# Nanobody design against 3-hydroxyacyl-ACP dehydratase from Bacteroidota

Target sequence: MTDILPLIPQRAPFVMADTLVSAGDAGATTRFEVRAENMFVVNNRLTEPALIENIAQTAAARMGYLCRQRNEEVPVGFIGAVQSLEIFKLPATGDLLTTTIVIKNQVFDITVIAGKITVNGEDIAQCEMKIFIQSAKQ

Starting nanobody, numbered sequentially along the chain: QVKLEESGGGLVQAGGSLRLSCAASGSIFSIFRIGWFRQAPGKEREFVADINPSDGSTYYADSVKGRFTIYRDNYKNTVYLQMNSLKPEDTAVYYCNAYILGAWIMYWGQGTQVTVSS

Co-folded model of the target and the binder:
């Protein structure tokens, strides 16, 4: 398990992942505790934008990890599209999210991932996400 | 291209006020959360405040609540940080920041020095 901060560009209060559990060419898994002071917590529930951010930061952490292992510059990425979004429930403060992404396709500058969030094995949210990835070169 | 230009820093006595400005390109101004971080010598860069472009809601670090106010001027594509009741502890380089959720990058201005003398 690896601390997320060295692997992603986000810093407080925008950090929506805590640790990288696993990462490889096929995907990645992260963990995240929902804290009461999180800027996206409303009425003790982590709201939809943070769930999308958590999936996106899992993808960013995977890329950061792989680039560090390969001594390569980390590219810039952006969410190009979120598709097939299903939110089954909003997690509560104190919940520990497990988020897994799987790389579905990589064509040109676009990487397609499938992301799923669970708490204690219960489904929280899932989606497909298209990430536009730019070269880190100037 | 993301371009952020800060201004308004300077030297002020404790208890005084300053207003920082961050001018942003038009498309950045309308879709990014724009805000401020600061960095004192030997310390990590820390969040100060930002404002949501969609609904105008604001978020402040505890250390500045009640003293600092962030707001937008949509005519000038500019975000302002009004800093009142300044303390020596507020001395830092203040950086404008633009962030959109899901991006693998945070955008930064060049920074503007704020020095609060006792």
């Amino acid at each position: 398990m690896t601390d997320i901060l060295p692997l992603i560009p986000q810093r407080a209060p925008f950090v929506m992942a805590d640790t990288l559990v696993s990462a490889g060419d096929a995907g990645a898994t992260t963990r995240f505790e929902v804290r009461a002071e999180n800027m996206f917590v409303v009425n003790n529930r982590l709201t939809e934008p943070a769930l999308i951010e958590n999936i996106a930061q899992t993808a960013a952490a995977r890329m950061g990890y792989l680039c560090r292992q390969r001594n390569e510059e980390v590219p810039v990425g952006f969410i190009g599209a979120v598709q097939s979004l299903e939110i089954f429930k909003l997690p509560a403060t104190g919940d520990l999210l497990t988020t897994t992404i799987v790389i579905k396709n990589q064509v040109f500058d676009i990487t397609v991932i499938a992301g799923k969030i669970t708490v204690n094995g219960e489904d929280i949210a899932q989606c497909e996400m298209k990430i536009f990835i730019q070269s880190a070169k100037q | 291209q993301v371009k952020l230009e800060e201004s308004g820093g300077g030297l002020v006595q404790a208890g005084g006020s300053l207003r920082l400005s961050c001018a942003a390109s038009g498309s950045i101004f309308s879709i990014f959360r724009i805000g401020w971080f600061r960095q004192a010598p030997g310390k990590e860069r820390e969040f100060v405040a930002d404002i949501n472009p969609s609904d105008g809601s604001t978020y402040y670090a505890d250390s500045v609540k009640g003293r600092f106010t962030i707001y937008r001027d949509n005519y000038k594509n500019t975000v302002y940080l009004q800093m009142n009741s300044l303390k020596p502890e507020d001395t830092a380089v203040y950086y404008c920041n633009a962030y959109i959720l899901g991006a693998w990058i945070m955008y930064w201005g060049q920074g503007t020095q704020v020095t609060v003398s006792s």

All structures here were computer models, and all binding outcomes were predicted from them rather than measured.

## CDR3 and the neighboring CDR2

Round 1 combined Gly102Val and Met106Gln in the nanobody's CDR3, and predicted affinity fell sharply. The Gly102 backbone had hydrogen-bonded to Glu53 on a target helix, while Met106 lay against the target's Pro9, Gln10 and Phe14. The variant could not be placed reliably, and the starting sequence remained the working design.

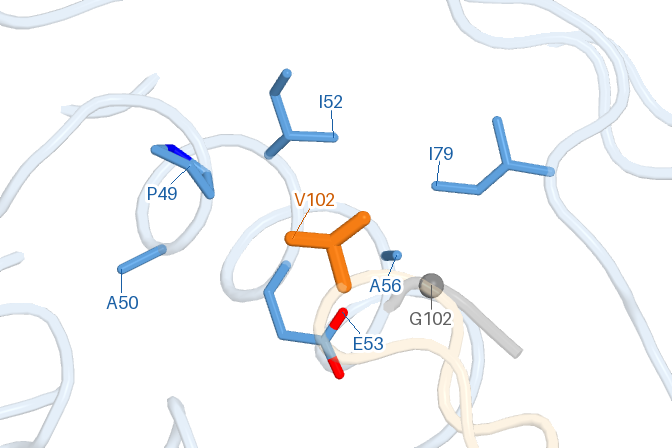
Gly102Val overlaid on the earlier pose near target Ile52, Glu53 and Ile79, with the old side chain gray, the new one orange and target residues blue. Throughout, dashed lines are the polar contacts of just the one model drawn; the text counts only contacts that most of the models share.

In round 2, Tyr59Gln in CDR2 and Tyr107Asn in CDR3 gave a much poorer predicted binder. Tyr59 had covered target Pro13 and Met39, and Tyr107 had touched target Phe78. Small amides offer less nonpolar surface than rings, which may explain why no dependable complex emerged, though neither edit was tested alone.

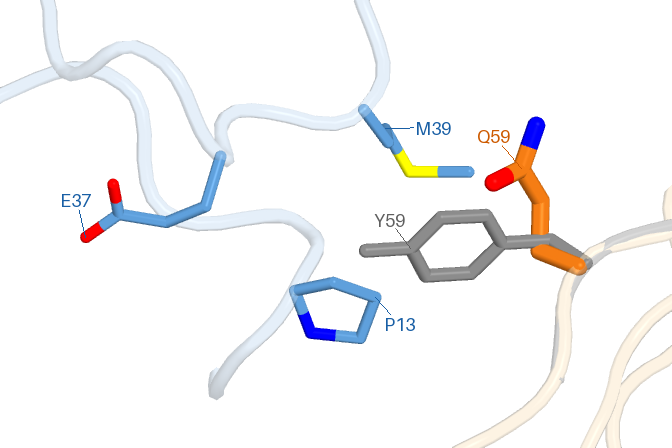
Tyr59Gln overlaid on the earlier pose beside target Pro13, Glu37 and Met39.

Round 3 tried Met106His alone, and predicted affinity dropped steeply. The model found no convincing binding position. Histidine's rigid, polar ring probably could not mold itself to target Pro9 and Phe14 as flexible methionine had.

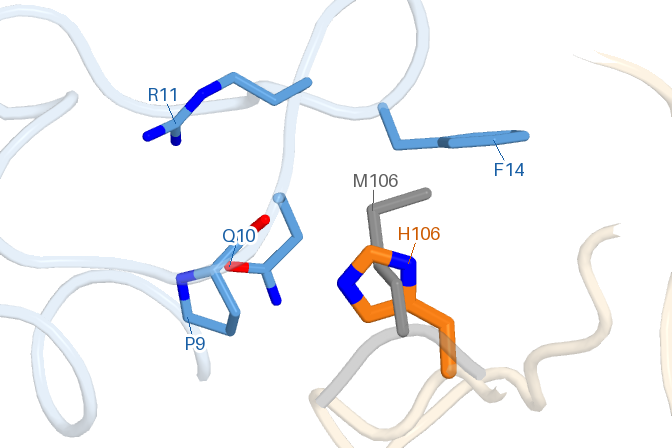
Met106His overlaid on the earlier pose among target Pro9, Gln10 and Phe14.

Round 4 paired Leu101Phe with Trp104Tyr, both in CDR3, and produced a far poorer predicted binder with no reliable pose. Leu101 had rested on target Phe40 and Glu53. Trp104 had filled a pocket between the target's helix (Ala59, Ala60, Met63) and strands (Val76, Gly77, Ile131, Ile133). Its ring hydrogen-bonded to the backbone of target Ala56, and its own backbone paired with Gly77. Tyrosine might have underfilled that pocket, but the pair did not separate the two edits.

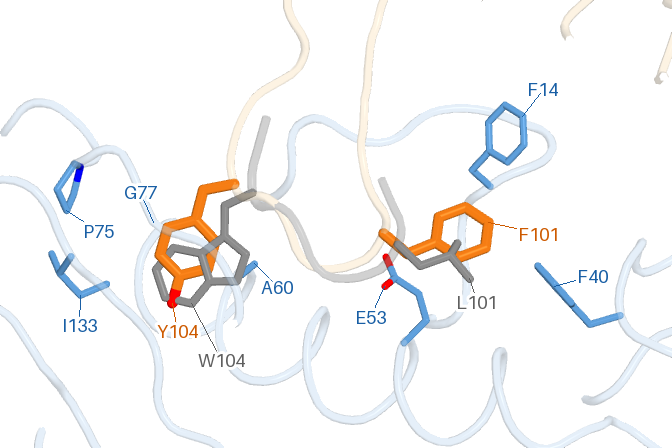
Trp104Tyr and Leu101Phe with target Phe40, Glu53, Ala60, Gly77 and Ile133.

With Asp50Val in CDR2 and Gly102Ser, round 5 also lowered predicted affinity greatly. Asp50 had only grazed target Phe14 and Met39, and the variant's placement was uncertain. A side chain at position 102 may have crowded the approach to target Glu53, although losing the charge at position 50 could also have mattered.

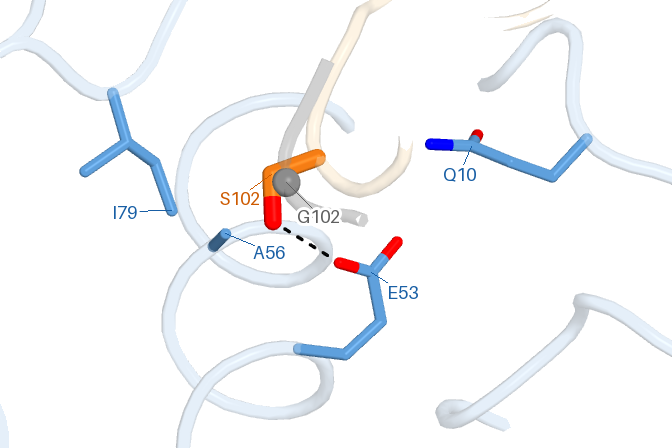
Gly102Ser near target Gln10, Glu53, Ala56 and Ile79.

Round 6 tested Met106Gln by itself, and the result was a much poorer predicted binder. Again no trustworthy complex formed, so this edit alone could account for round 1. Glutamine is about as long and flexible as methionine, suggesting that the patch around target Pro9 and Phe14 needed a nonpolar partner.

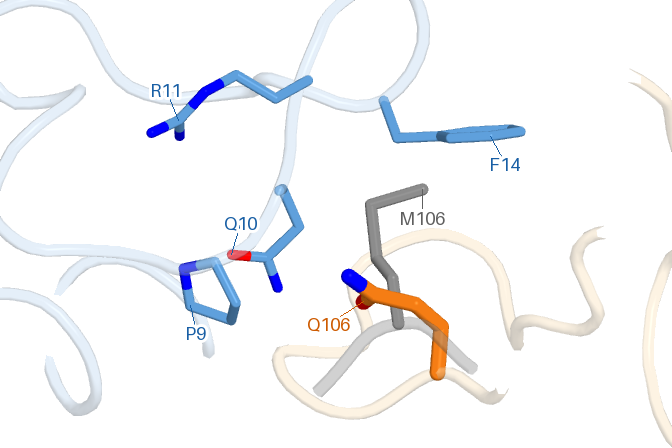
Met106Gln overlaid on the earlier pose next to target Pro9, Gln10 and Phe14.

## CDR3 and CDR1 around target Glu53

Round 7 made Leu101Phe alone, and predicted affinity rose sharply. The ring kept leucine's contacts with target Phe40 and Glu53 and also reached Phe14 and Met39, plausibly covering this hydrophobic patch more fully. The binder's Gly102 gained a backbone hydrogen bond with target Ile79, and Trp104 reached target Pro9, while Ala103 and Ile105 lost contact with target Phe78. This variant became the working design, and it pointed to Trp104Tyr as the likely problem in round 4.

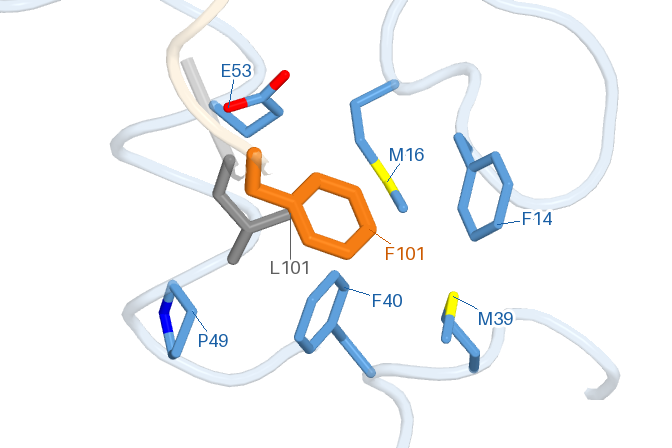
Leu101Phe among target Phe14, Met39, Phe40 and Glu53.

Round 8 introduced Tyr99Phe and Ile105Pro into CDR3, yielding a far poorer predicted binder. Tyr99 had hydrogen-bonded to target Gln10 and Glu53 while leaning on Gln10 and Phe14, and Ile105 had touched target Val76. Phenylalanine lacks the hydroxyl and proline restricts the backbone, so either could explain the absence of a credible pose.

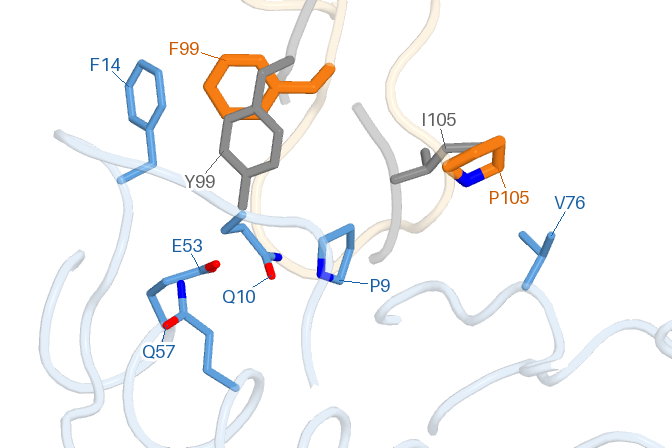
Tyr99Phe and Ile105Pro with target Gln10, Phe14, Glu53 and Val76.

Predicted affinity fell heavily with Tyr99Met in round 9. Methionine offered neither a ring against target Phe14 nor a hydroxyl for Gln10 and Glu53, and the complex could not be modeled with confidence. Hydrophobicity alone was apparently insufficient here.

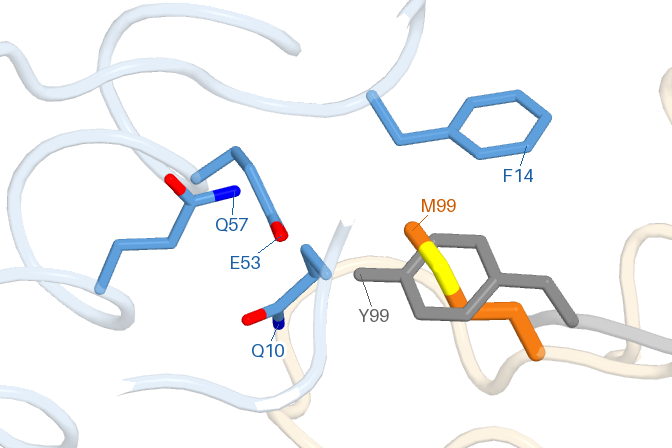
Tyr99Met beside target Gln10, Phe14 and Glu53.

Round 10 combined Phe29Ser in CDR1 with the reversion Phe101Leu, giving a better predicted binder. Neither phenylalanine nor serine at position 29 touched the target consistently. Leu101 now met target Pro49 and Glu53, giving up the ring's contacts with Phe14, Met39 and Phe40. CDR1 joined the interface, with Phe32 against target Phe40 and Pro49, and Arg33 against target Met39. Meanwhile, Tyr99 let go of target Gln10, and Gly102 lost its bond to target Ile79. Ser29 may have acted indirectly by letting CDR1 settle differently. Both edits were carried into the working design.

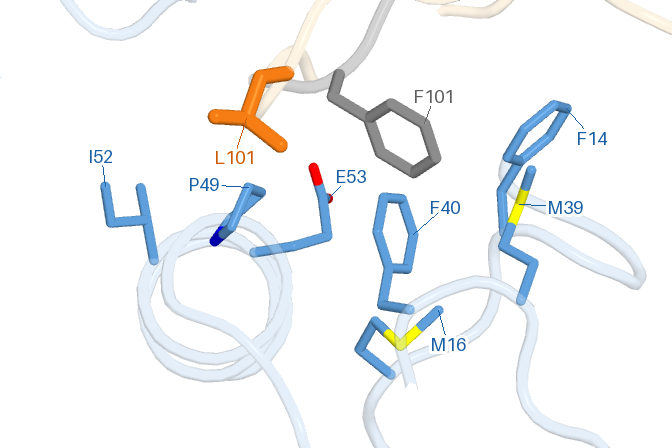
Phe101Leu near target Phe14, Met39, Phe40, Pro49 and Glu53.

## The target's strand edge and adjoining patches

Round 11 placed Ala103Lys in CDR3, and predicted affinity fell a long way. Lysine preserved alanine's backbone hydrogen bond to target Gln10 and its contact with Phe78, and Gly102 regained its bond to target Ile79. However, Trp104 lost target Val76 and Ile105 lost target Phe78. The long, charged side chain may have shifted the loop along the strand, though these modest changes did not fully explain the drop.

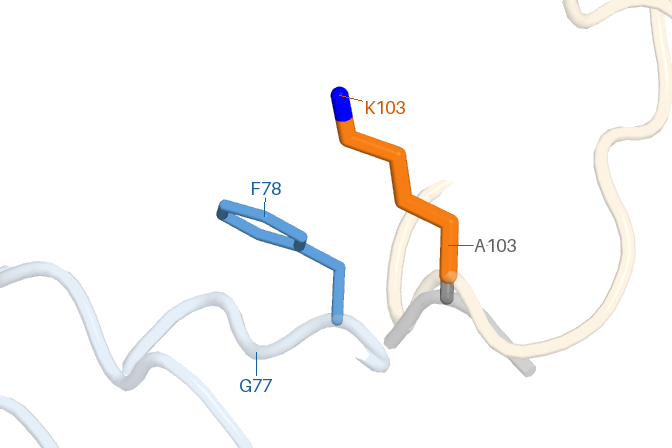
Ala103Lys beside target Gly77 and Phe78.

Phe32Leu and Tyr99Arg made round 12's variant a much poorer predicted binder. Phe32 had covered target Phe40 and Pro49, while Tyr99 had bridged target Phe14 and Glu53. Arginine could in principle pair with glutamate, but no reliable complex appeared once both rings were gone.

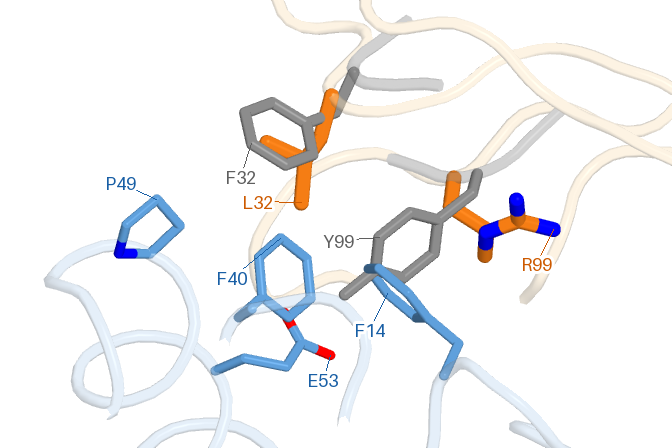
Tyr99Arg and Phe32Leu with target Phe14, Phe40, Pro49 and Glu53.

In round 13, Phe32Tyr and Ile105Trp brought a large fall in predicted affinity. Tyr32 retained the contacts with target Phe40 and Pro49. Trp105 kept target Val76 but lost Phe78, and neighboring Trp104 lost Val76. This hinted at excess bulk beside the strand, although a cost from the new hydroxyl could not be excluded.

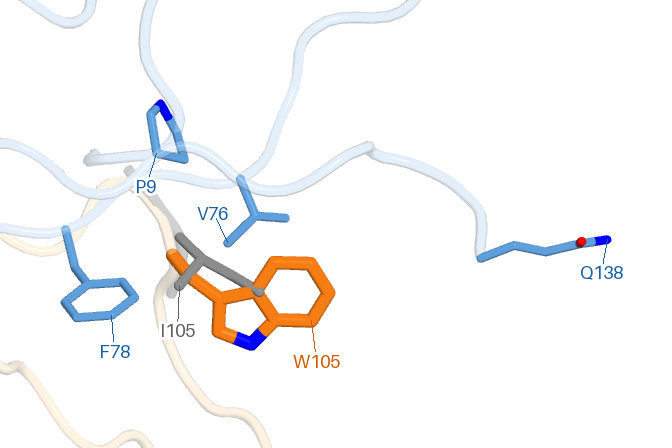
Ile105Trp near target Pro9, Val76 and Phe78.

## The pocket between helix and strands

Round 14 joined Asp50Leu to Trp104Leu, and the variant was a far poorer predicted binder. Its binding position was unresolved. Asp50 had made only marginal contact, whereas Trp104 had filled the pocket and bonded to target Ala56. Leucine's side chain is too small and cannot make that bond, so it was the likelier, but unproven, cause.

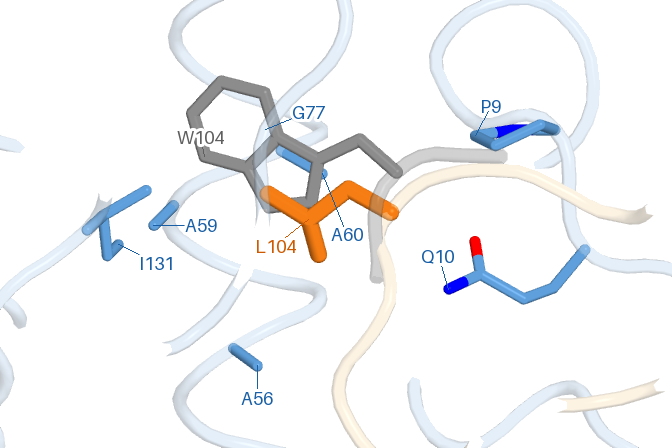
Trp104Leu by target Ala56, Ala59, Ala60, Gly77 and Ile131.

Round 15 tried Trp104Phe with Met106Glu, and predicted affinity fell sharply. Phenylalanine lacked the ring NH that had bonded to target Ala56, and glutamate brought a charge to the patch at target Pro9 and Phe14. Either could have contributed to the lack of a well-defined pose.

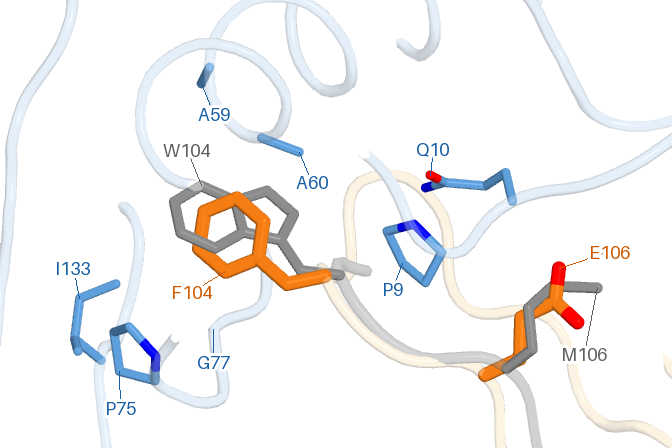
Trp104Phe and Met106Glu with target Pro9, Gln10, Ala60, Gly77 and Ile133.

## The complex as a whole

The best design came from round 10. It was a far better predicted binder than the start and had a confidently modeled interface. Because position 101 had returned to leucine, Phe29Ser was the only net edit and accounted for that overall gain.

Final sequence: QVKLEESGGGLVQAGGSLRLSCAASGSISSIFRIGWFRQAPGKEREFVADINPSDGSTYYADSVKGRFTIYRDNYKNTVYLQMNSLKPEDTAVYYCNAYILGAWIMYWGQGTQVTVSS

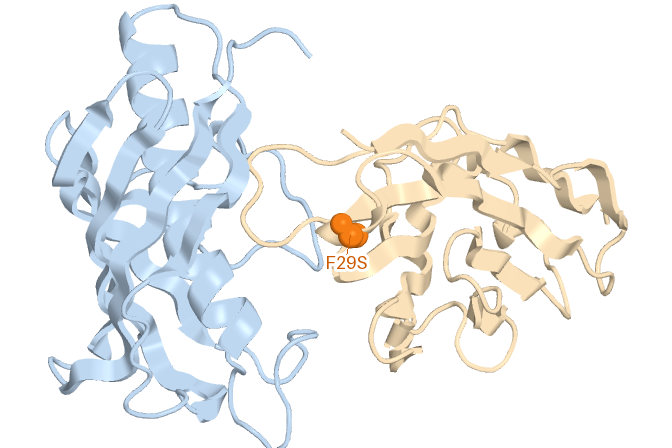
The final complex, with the target pale blue, the binder pale orange and the side chain that differs from the start shown as orange spheres.

## What the target wants from a binder

The predictions favored a CDR3 anchored by Trp104 in the target's hydrophobic pocket, Tyr99 spanning target Phe14 and Glu53, and nonpolar Met106 against target Pro9 and Phe14. Smaller residues at 104 fared poorly, though always alongside other edits. Small Gly102 and Ala103 supplied backbone hydrogen bonds to target Glu53 and Gln10, and Ile105 suited target Val76 and Phe78.

Around that core, the models favored hydrophobic cover for target Met39, Phe40 and Pro49. This came from either Phe101 or, better, Leu101 together with the binder's Phe32 and Arg33 when position 29 was serine. The nanobody's Phe37, Phe47 and Tyr59 covered target Pro13 and Phe14, with Tyr59 also bonding to the backbone of target Glu37.

The predictions argued most directly against polar residues at 106, methionine at 99 and lysine at 103. Paired edits also suggested avoiding side chains at 102, proline or extra bulk at 105, and hydrophobic replacements for Asp50.